The target was a DUF35 domain-containing protein from Eubacteriales.

Target sequence: MDKLYYCVDCRRVFREDICPYCGSTKIKELVVNAPVNILGTKLKGKIMKIGKDEVKVIHVNAETKEKYIKSYSIEKLKKVL

Starting minibinder sequence: GMSLQDIKIEIFEIAQADELSGNDRDRIRYLIRQAVRQGDGRELLEFWEDVIKHASENRKKNYQFIIDTARELQ

Structure prediction before any mutation:
């Protein structure tokens, strides 16, 4: 149950086999190194690890270029196409 | 054994602190040793050499410790 999916139509992330946000059946597996946005922010990053309760994402600070990691619940993620 | 990715993540989580405790340094050294033993020492070093390029001054000290330790333990 550690796999994550994203909806091709709305880009939201979930564990269900149909998008619970828009009902689309066009889903793909979300994998390590996938680019993501953090909803409610301008932050982008890449997935470093998909855990049971959270996802670890590496970011690059846009101003300083400093790399850092943070953990997020899956509902905070949106796939970058 | 731990994957290289798991090793990178655990070191990163420790090293993002303002300062490294003695226990933090011991854990990082152990993790680097595991990466070297499994043949990933060079890749781990290159990862941290990239991360340090734009680090803040506090984090530069922590990341330099990782780099120095990785070079020592090769």
């Amino acid at each position: 149950m550690d796999k994550l999916y994203y909806c091709v139509d709305c880009r939201r992330v979930f564990r269900e086999d149909i998008c619970p946000y828009c009902g689309s059946t066009k889903i793909k597996e979300l994998v390590v190194n996938a680019p993501v946005n953090i909803l409610g922010t301008k932050l982008k990053g890449k997935i470093m690890k998909i855990g049971k309760d959270e996802v670890k994402v590496i970011h690059v600070n846009a101003e300083t270029k400093e790399k850092y990691i943070k953990s997020y619940s899956i509902e905070k993620l949106k796939k970058v196409l | 054994g731990m994957s290289l990715q798991d090793i990178k993540i655990e070191i990163f989580e420790i090293a993002q602190a303002d300062e490294l405790s003695g226990n933090d340094r011991d854990r990082i050294r152990y993790l680097i040793r595991q990466a070297v033993r499994q043949g990933d020492g060079r890749e781990l070093l290159e990862f941290w050499e990239d991360v340090i390029k734009h680090a803040s001054e506090n984090r530069k000290k922590n990341y330099q410790f990782i780099i120095d330790t990785a070079r020592e333990l090769q």

All structures and effects on binding were computed rather than measured.

Changing I to V at binder position 9, in helix 1, improved predicted binding. The smaller valine still lay against target M48, K49 and K56, while binder Q5, K8 and F47 gained contacts with target V32, M48 and I58, respectively. Trimming the side chain may have let the binder settle closer. This mutant became the parent sequence.

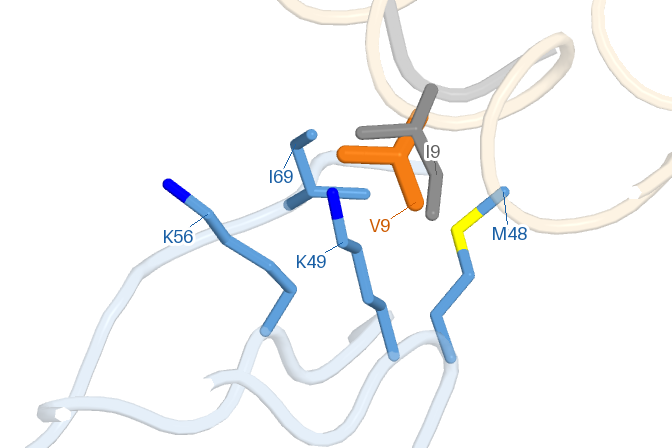
I to V at position 9, with the old side chain gray, the new one orange, and target M48, K49, K56 and I69 blue. Dashes in these pictures mark polar contacts in a single prediction; a bond that most other predictions lack is treated as absent in the text.

The mutant with D to E at position 6 and Q to T at position 16, both in helix 1, was expected to bind less avidly than the parent sequence. A salt bridge from position 6 to target K49 gave way to simple packing. Binder Q16 had touched target Y68 and hydrogen-bonded to the I69 backbone, whereas the shorter threonine made no lasting contact. Either loss could have been responsible.

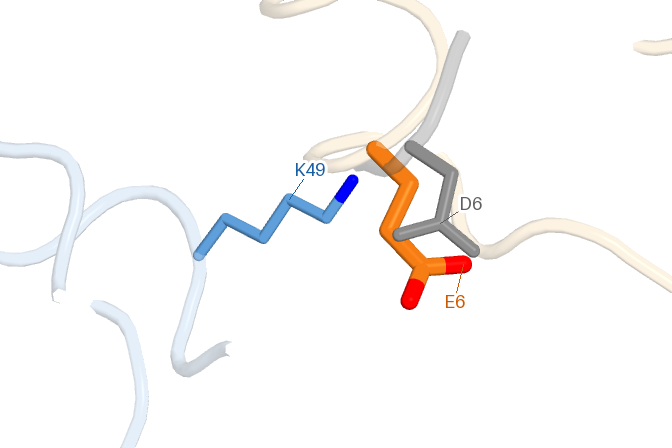
D to E at position 6, beside target K49.

With Q to P at position 5, predicted affinity was roughly maintained. Proline, which has no hydrogen-bond donor, lost the bond to the target M48 backbone but stayed against V32 and reached K49. New packing may have offset the lost interactions. The substitution was not kept.

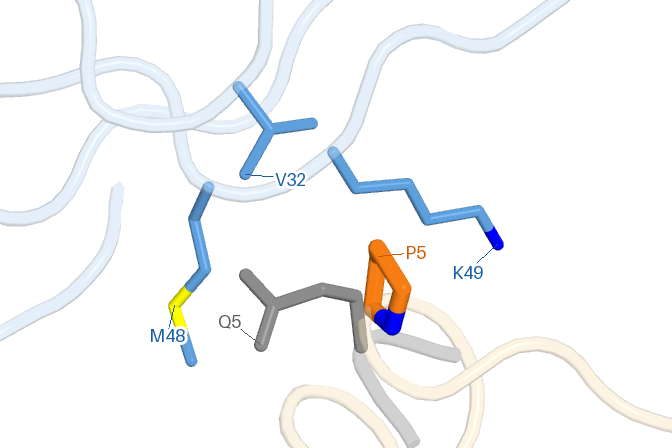
Q to P at position 5, with target V32, M48 and K49.

Following D to S at position 50 and V to I at position 51, in helix 3, modelled binding was about as strong as before. Serine replaced the salt bridge to target K67 with a hydrogen bond, and the larger isoleucine leaned on the same lysine, perhaps compensating. The parent sequence was retained.

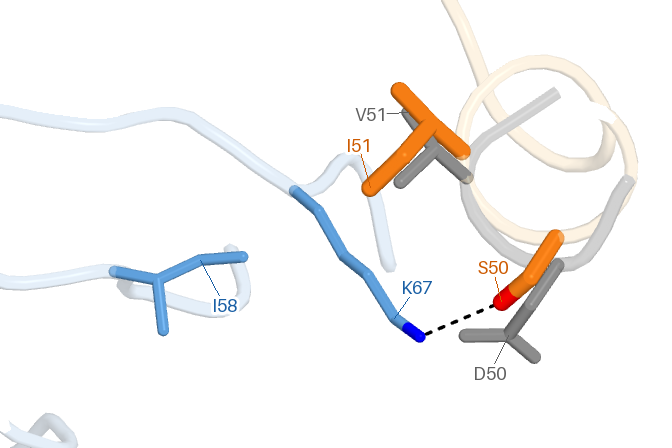
D to S at position 50 and V to I at position 51, with target I58 and K67.

Introducing E to D at position 13 and Q to R at position 16 caused a large predicted loss of binding. No reliable complex emerged, so new contacts could not be assigned. Shortening binder E13 may have strained its salt bridge to target K56, and arginine may have fitted poorly beside target Y68 and I69.

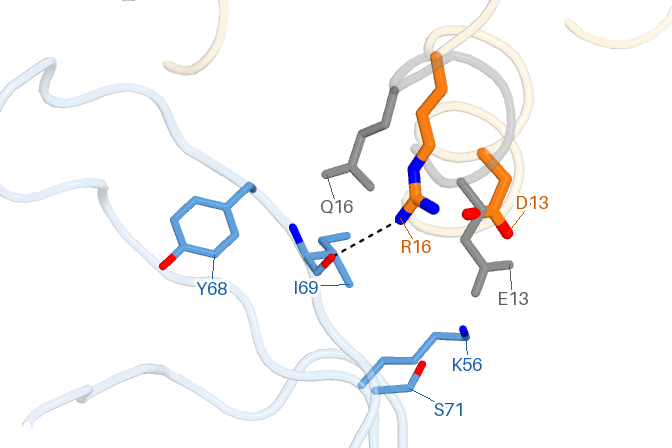
E to D at position 13 and Q to R at position 16, with target K56, Y68, I69 and S71.

The mutant with Y to R at position 63, in helix 4, was expected to bind far less avidly than the parent sequence. Tyrosine had only grazed target K67, whereas arginine hydrogen-bonded to its backbone and formed a salt bridge with target E66. Binder K8 lost contact with target M48, but the contacts did not readily explain so large a decline.

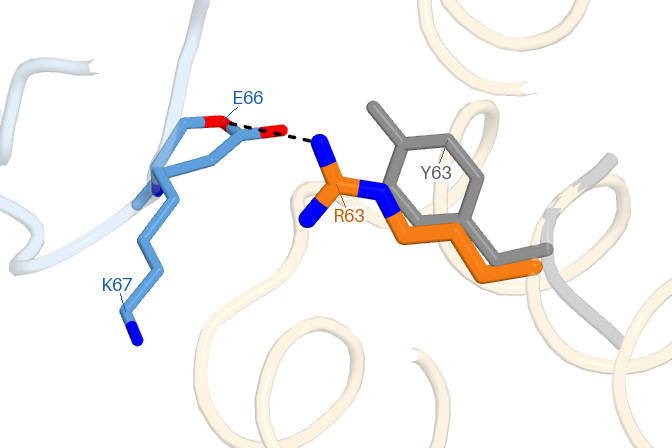
Y to R at position 63, near target E66 and K67.

With Q to N at position 5 and Q to E at position 34, predicted affinity increased. The shorter amide of N5 kept the hydrogen bond to the target M48 backbone while leaving V32, and binder D6 gained packing against target K49. Position 34, in helix 2, made no stable contact before or after, although negative charge might have suited this lysine-rich site. Both substitutions entered the parent sequence, their separate contributions unresolved.

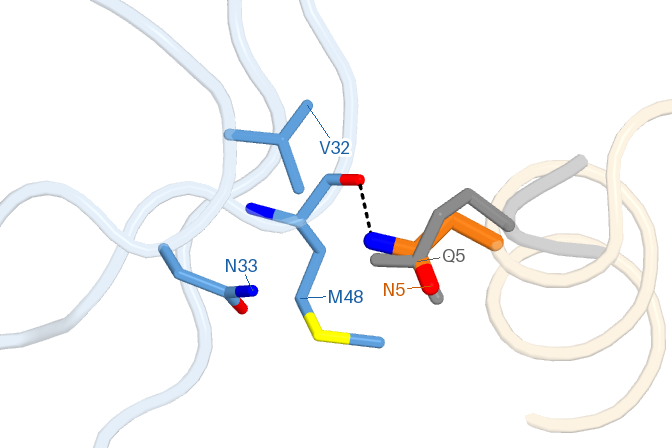
Q to N at position 5, with target V32, N33 and M48.

Following F to L at position 47, in helix 3, and A to I at loop position 55, modelled binding was much weaker. Binder F47 had rested on target M48 and I58, and A55 had just reached target E66. The mutant could not be placed with confidence; reduced hydrophobic coverage or a crowded loop were possible causes.

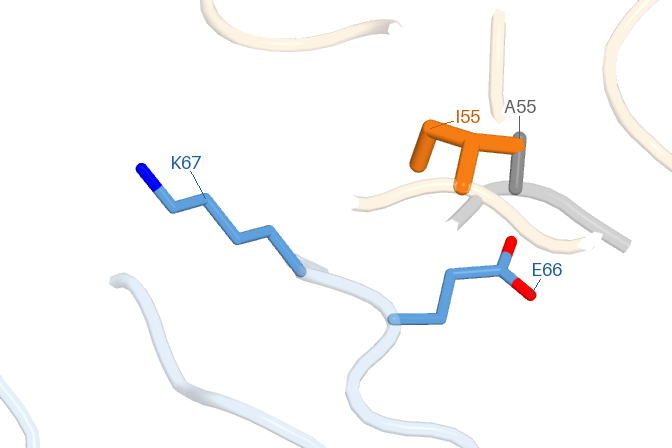
A to I at position 55, near target E66 and K67.

Changing E to K at position 13 and Q to H at position 16 greatly reduced predicted binding. Neither new residue engaged the target steadily, so the salt bridge to target K56 and the hydrogen bond to the I69 backbone disappeared. Binder K13 may also have been repelled by target K56.

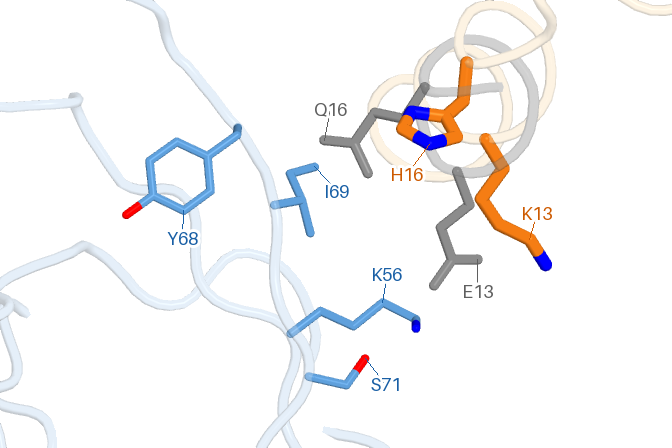
E to K at position 13 and Q to H at position 16, with target K56, Y68, I69 and S71.

The mutant with K to L at position 8, in helix 1, and H to N at position 54, in helix 3, was expected to bind more avidly than the parent sequence. The positions kept their respective target partners, M48 and K65. Nonpolar leucine plausibly suited methionine better and removed a positive charge near the target's lysines, but neither substitution was tested alone. Both were carried forward.

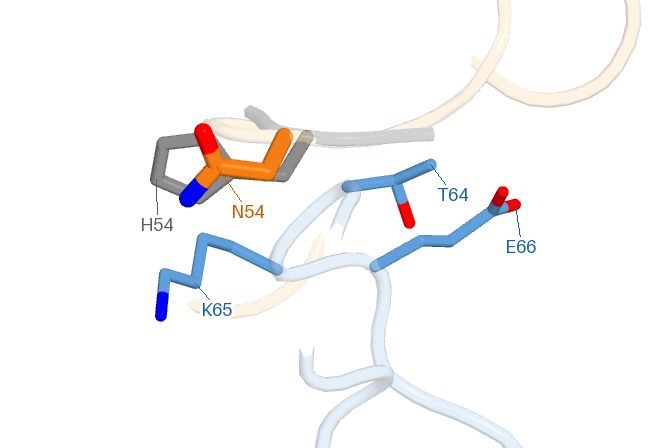
H to N at position 54, with target T64, K65 and E66.

With V to A at position 9 and F to H at position 47, predicted affinity decreased sharply. Alanine kept target M48 but exchanged K56 for K49, while the more polar histidine lost target I58 and only brushed M48. Together, they probably left this hydrophobic patch poorly covered.

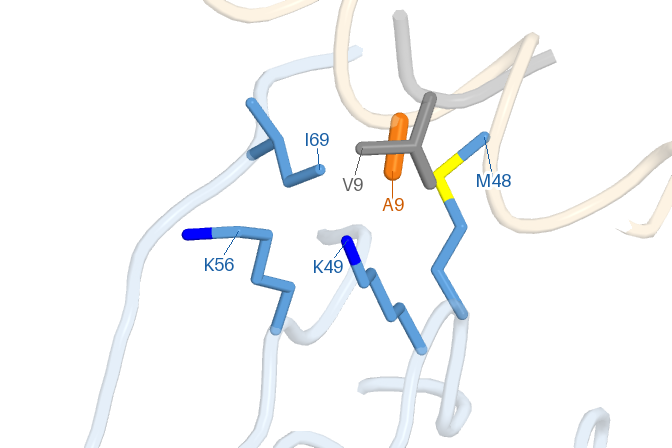
V to A at position 9, with target M48, K49, K56 and I69.

Following A to K at position 55, modelled binding was far weaker. A marginal contact with target E66 became an equally marginal one with T64, which did little to explain the result. Repulsion from target lysines or a disturbed binder loop remained possibilities.

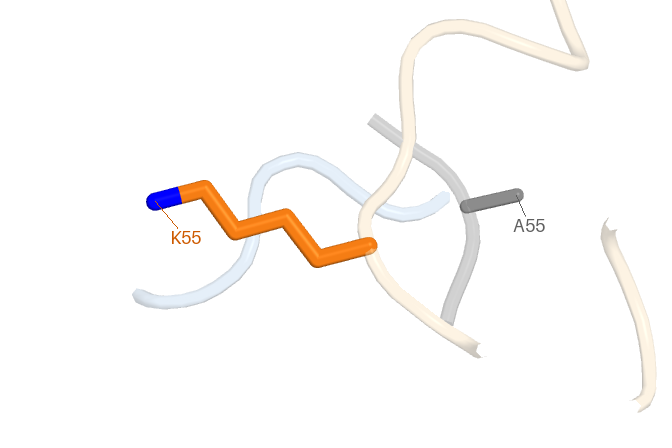
A to K at position 55, with the old binder overlaid on the new pose and no target residue near enough to draw.

Introducing D to Y at position 6 and V to W at position 9 led to a large predicted loss of binding. Tyrosine lay against target K49, and tryptophan added K49 and I69 to valine's target contacts. However, binder L8 left target M48, and binder E13 lost its salt bridge to target K56, suggesting that the added bulk displaced neighboring interactions.

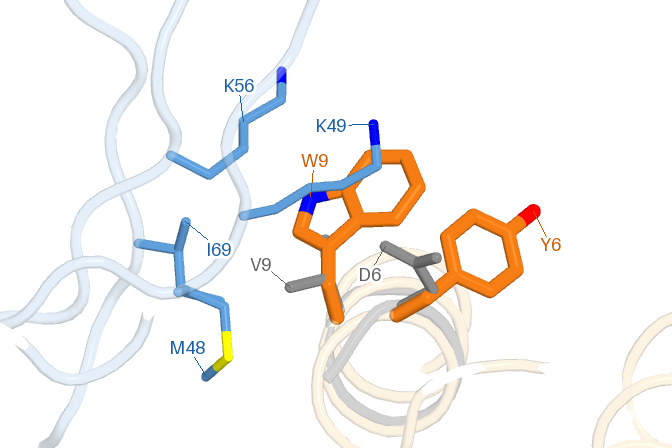
D to Y at position 6 and V to W at position 9, with target M48, K49, K56 and I69.

The mutant with F to M at position 12, in helix 1, and A to G at position 55 was expected to bind much less avidly than the parent sequence. Methionine kept target I69 but traded Y68 for I58, and binder F47 lost target M48. Glycine, like alanine, scarcely reached target E66. Both the missing aromatic ring and a looser loop could have contributed.

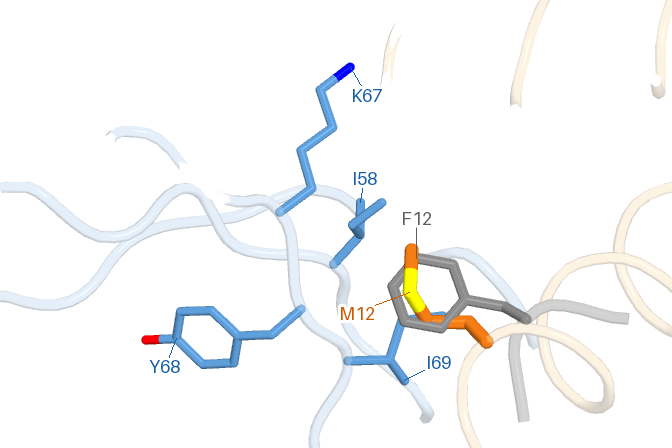
F to M at position 12, with target I58, K67, Y68 and I69.

With F to S at position 47, predicted affinity fell steeply. The small, polar serine retained neither of phenylalanine's contacts with target M48 and I58, and binder L8 also separated from M48. This single substitution pointed to a need for a large hydrophobic side chain here.

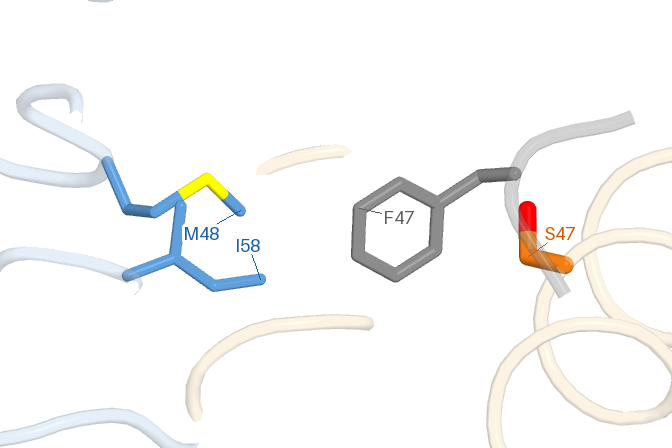
F to S at position 47, with target M48 and I58.

Following D to Q at position 50, modelled binding remained about as strong. Neutral glutamine gave up the salt bridge to target K67, while binder V51 gained contact with that lysine. As in the earlier serine mutant at position 50, the bridge appeared replaceable. The parent sequence was unchanged.

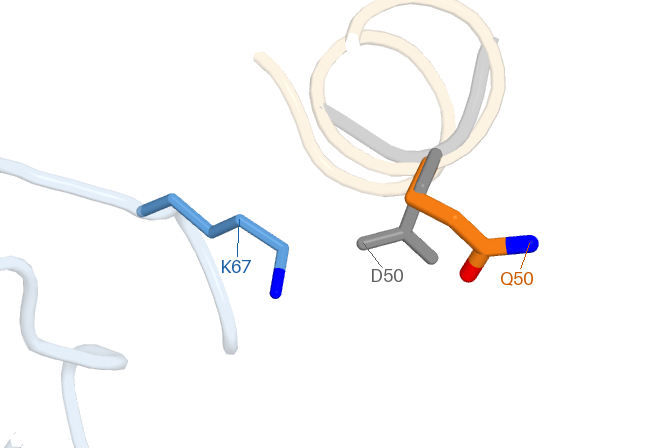
D to Q at position 50, beside target K67.

Changing F to M at position 12 and R to H at position 59, in helix 4, reduced predicted binding. Methionine preserved the contacts with target Y68 and I69, and histidine hydrogen-bonded to target E66, which arginine had only skirted in this parent sequence. These contacts did not explain the decline, although flexible methionine may have packed less snugly than a flat ring.

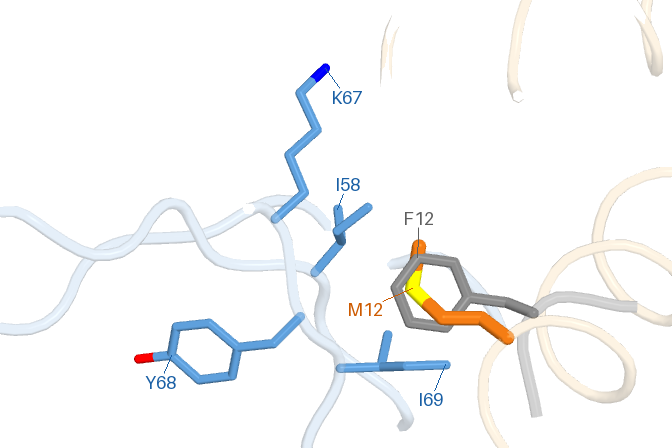
F to M at position 12, shown with target I58, K67, Y68 and I69.

The best design combined I to V at position 9, Q to N at position 5, Q to E at position 34, K to L at position 8 and H to N at position 54. Its interface was modelled with confidence, and it was predicted to bind far better than the starting minibinder.

Final sequence: GMSLNDILVEIFEIAQADELSGNDRDRIRYLIREAVRQGDGRELLEFWEDVIKNASENRKKNYQFIIDTARELQ

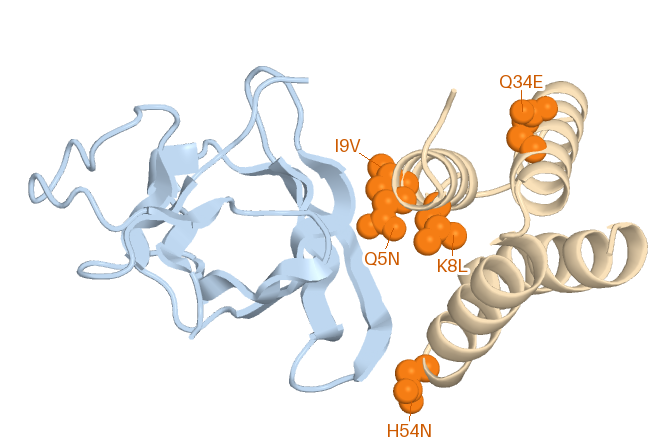
The final complex, with the target pale blue, the binder pale orange, and side chains that differ from the start as orange spheres.

Overall, the predictions favored hydrophobic coverage of the target's strands: binder L8 on target M48, a compact V9 on target M48 and K56, aromatic F47 on target M48 and I58, and aromatic F12 on target Y68 and I69. Around this patch, they favored an amide at binder position 5, bonded to target N33 and the M48 backbone, and glutamate at position 13, paired with target K56. Binder N54 lay against target K65, while position 50, facing target K67, tolerated neutral polar residues.

The predictions argued against serine at binder position 47, lysine at 55 and arginine at 63. Less directly, since the evidence came from paired substitutions, they disfavored very small or bulky residues at position 9 and replacement of F12, E13 or Q16, although Q16 was not among the final contacts. They favored well-fitted side chains and no added positive charge over simply making more contacts.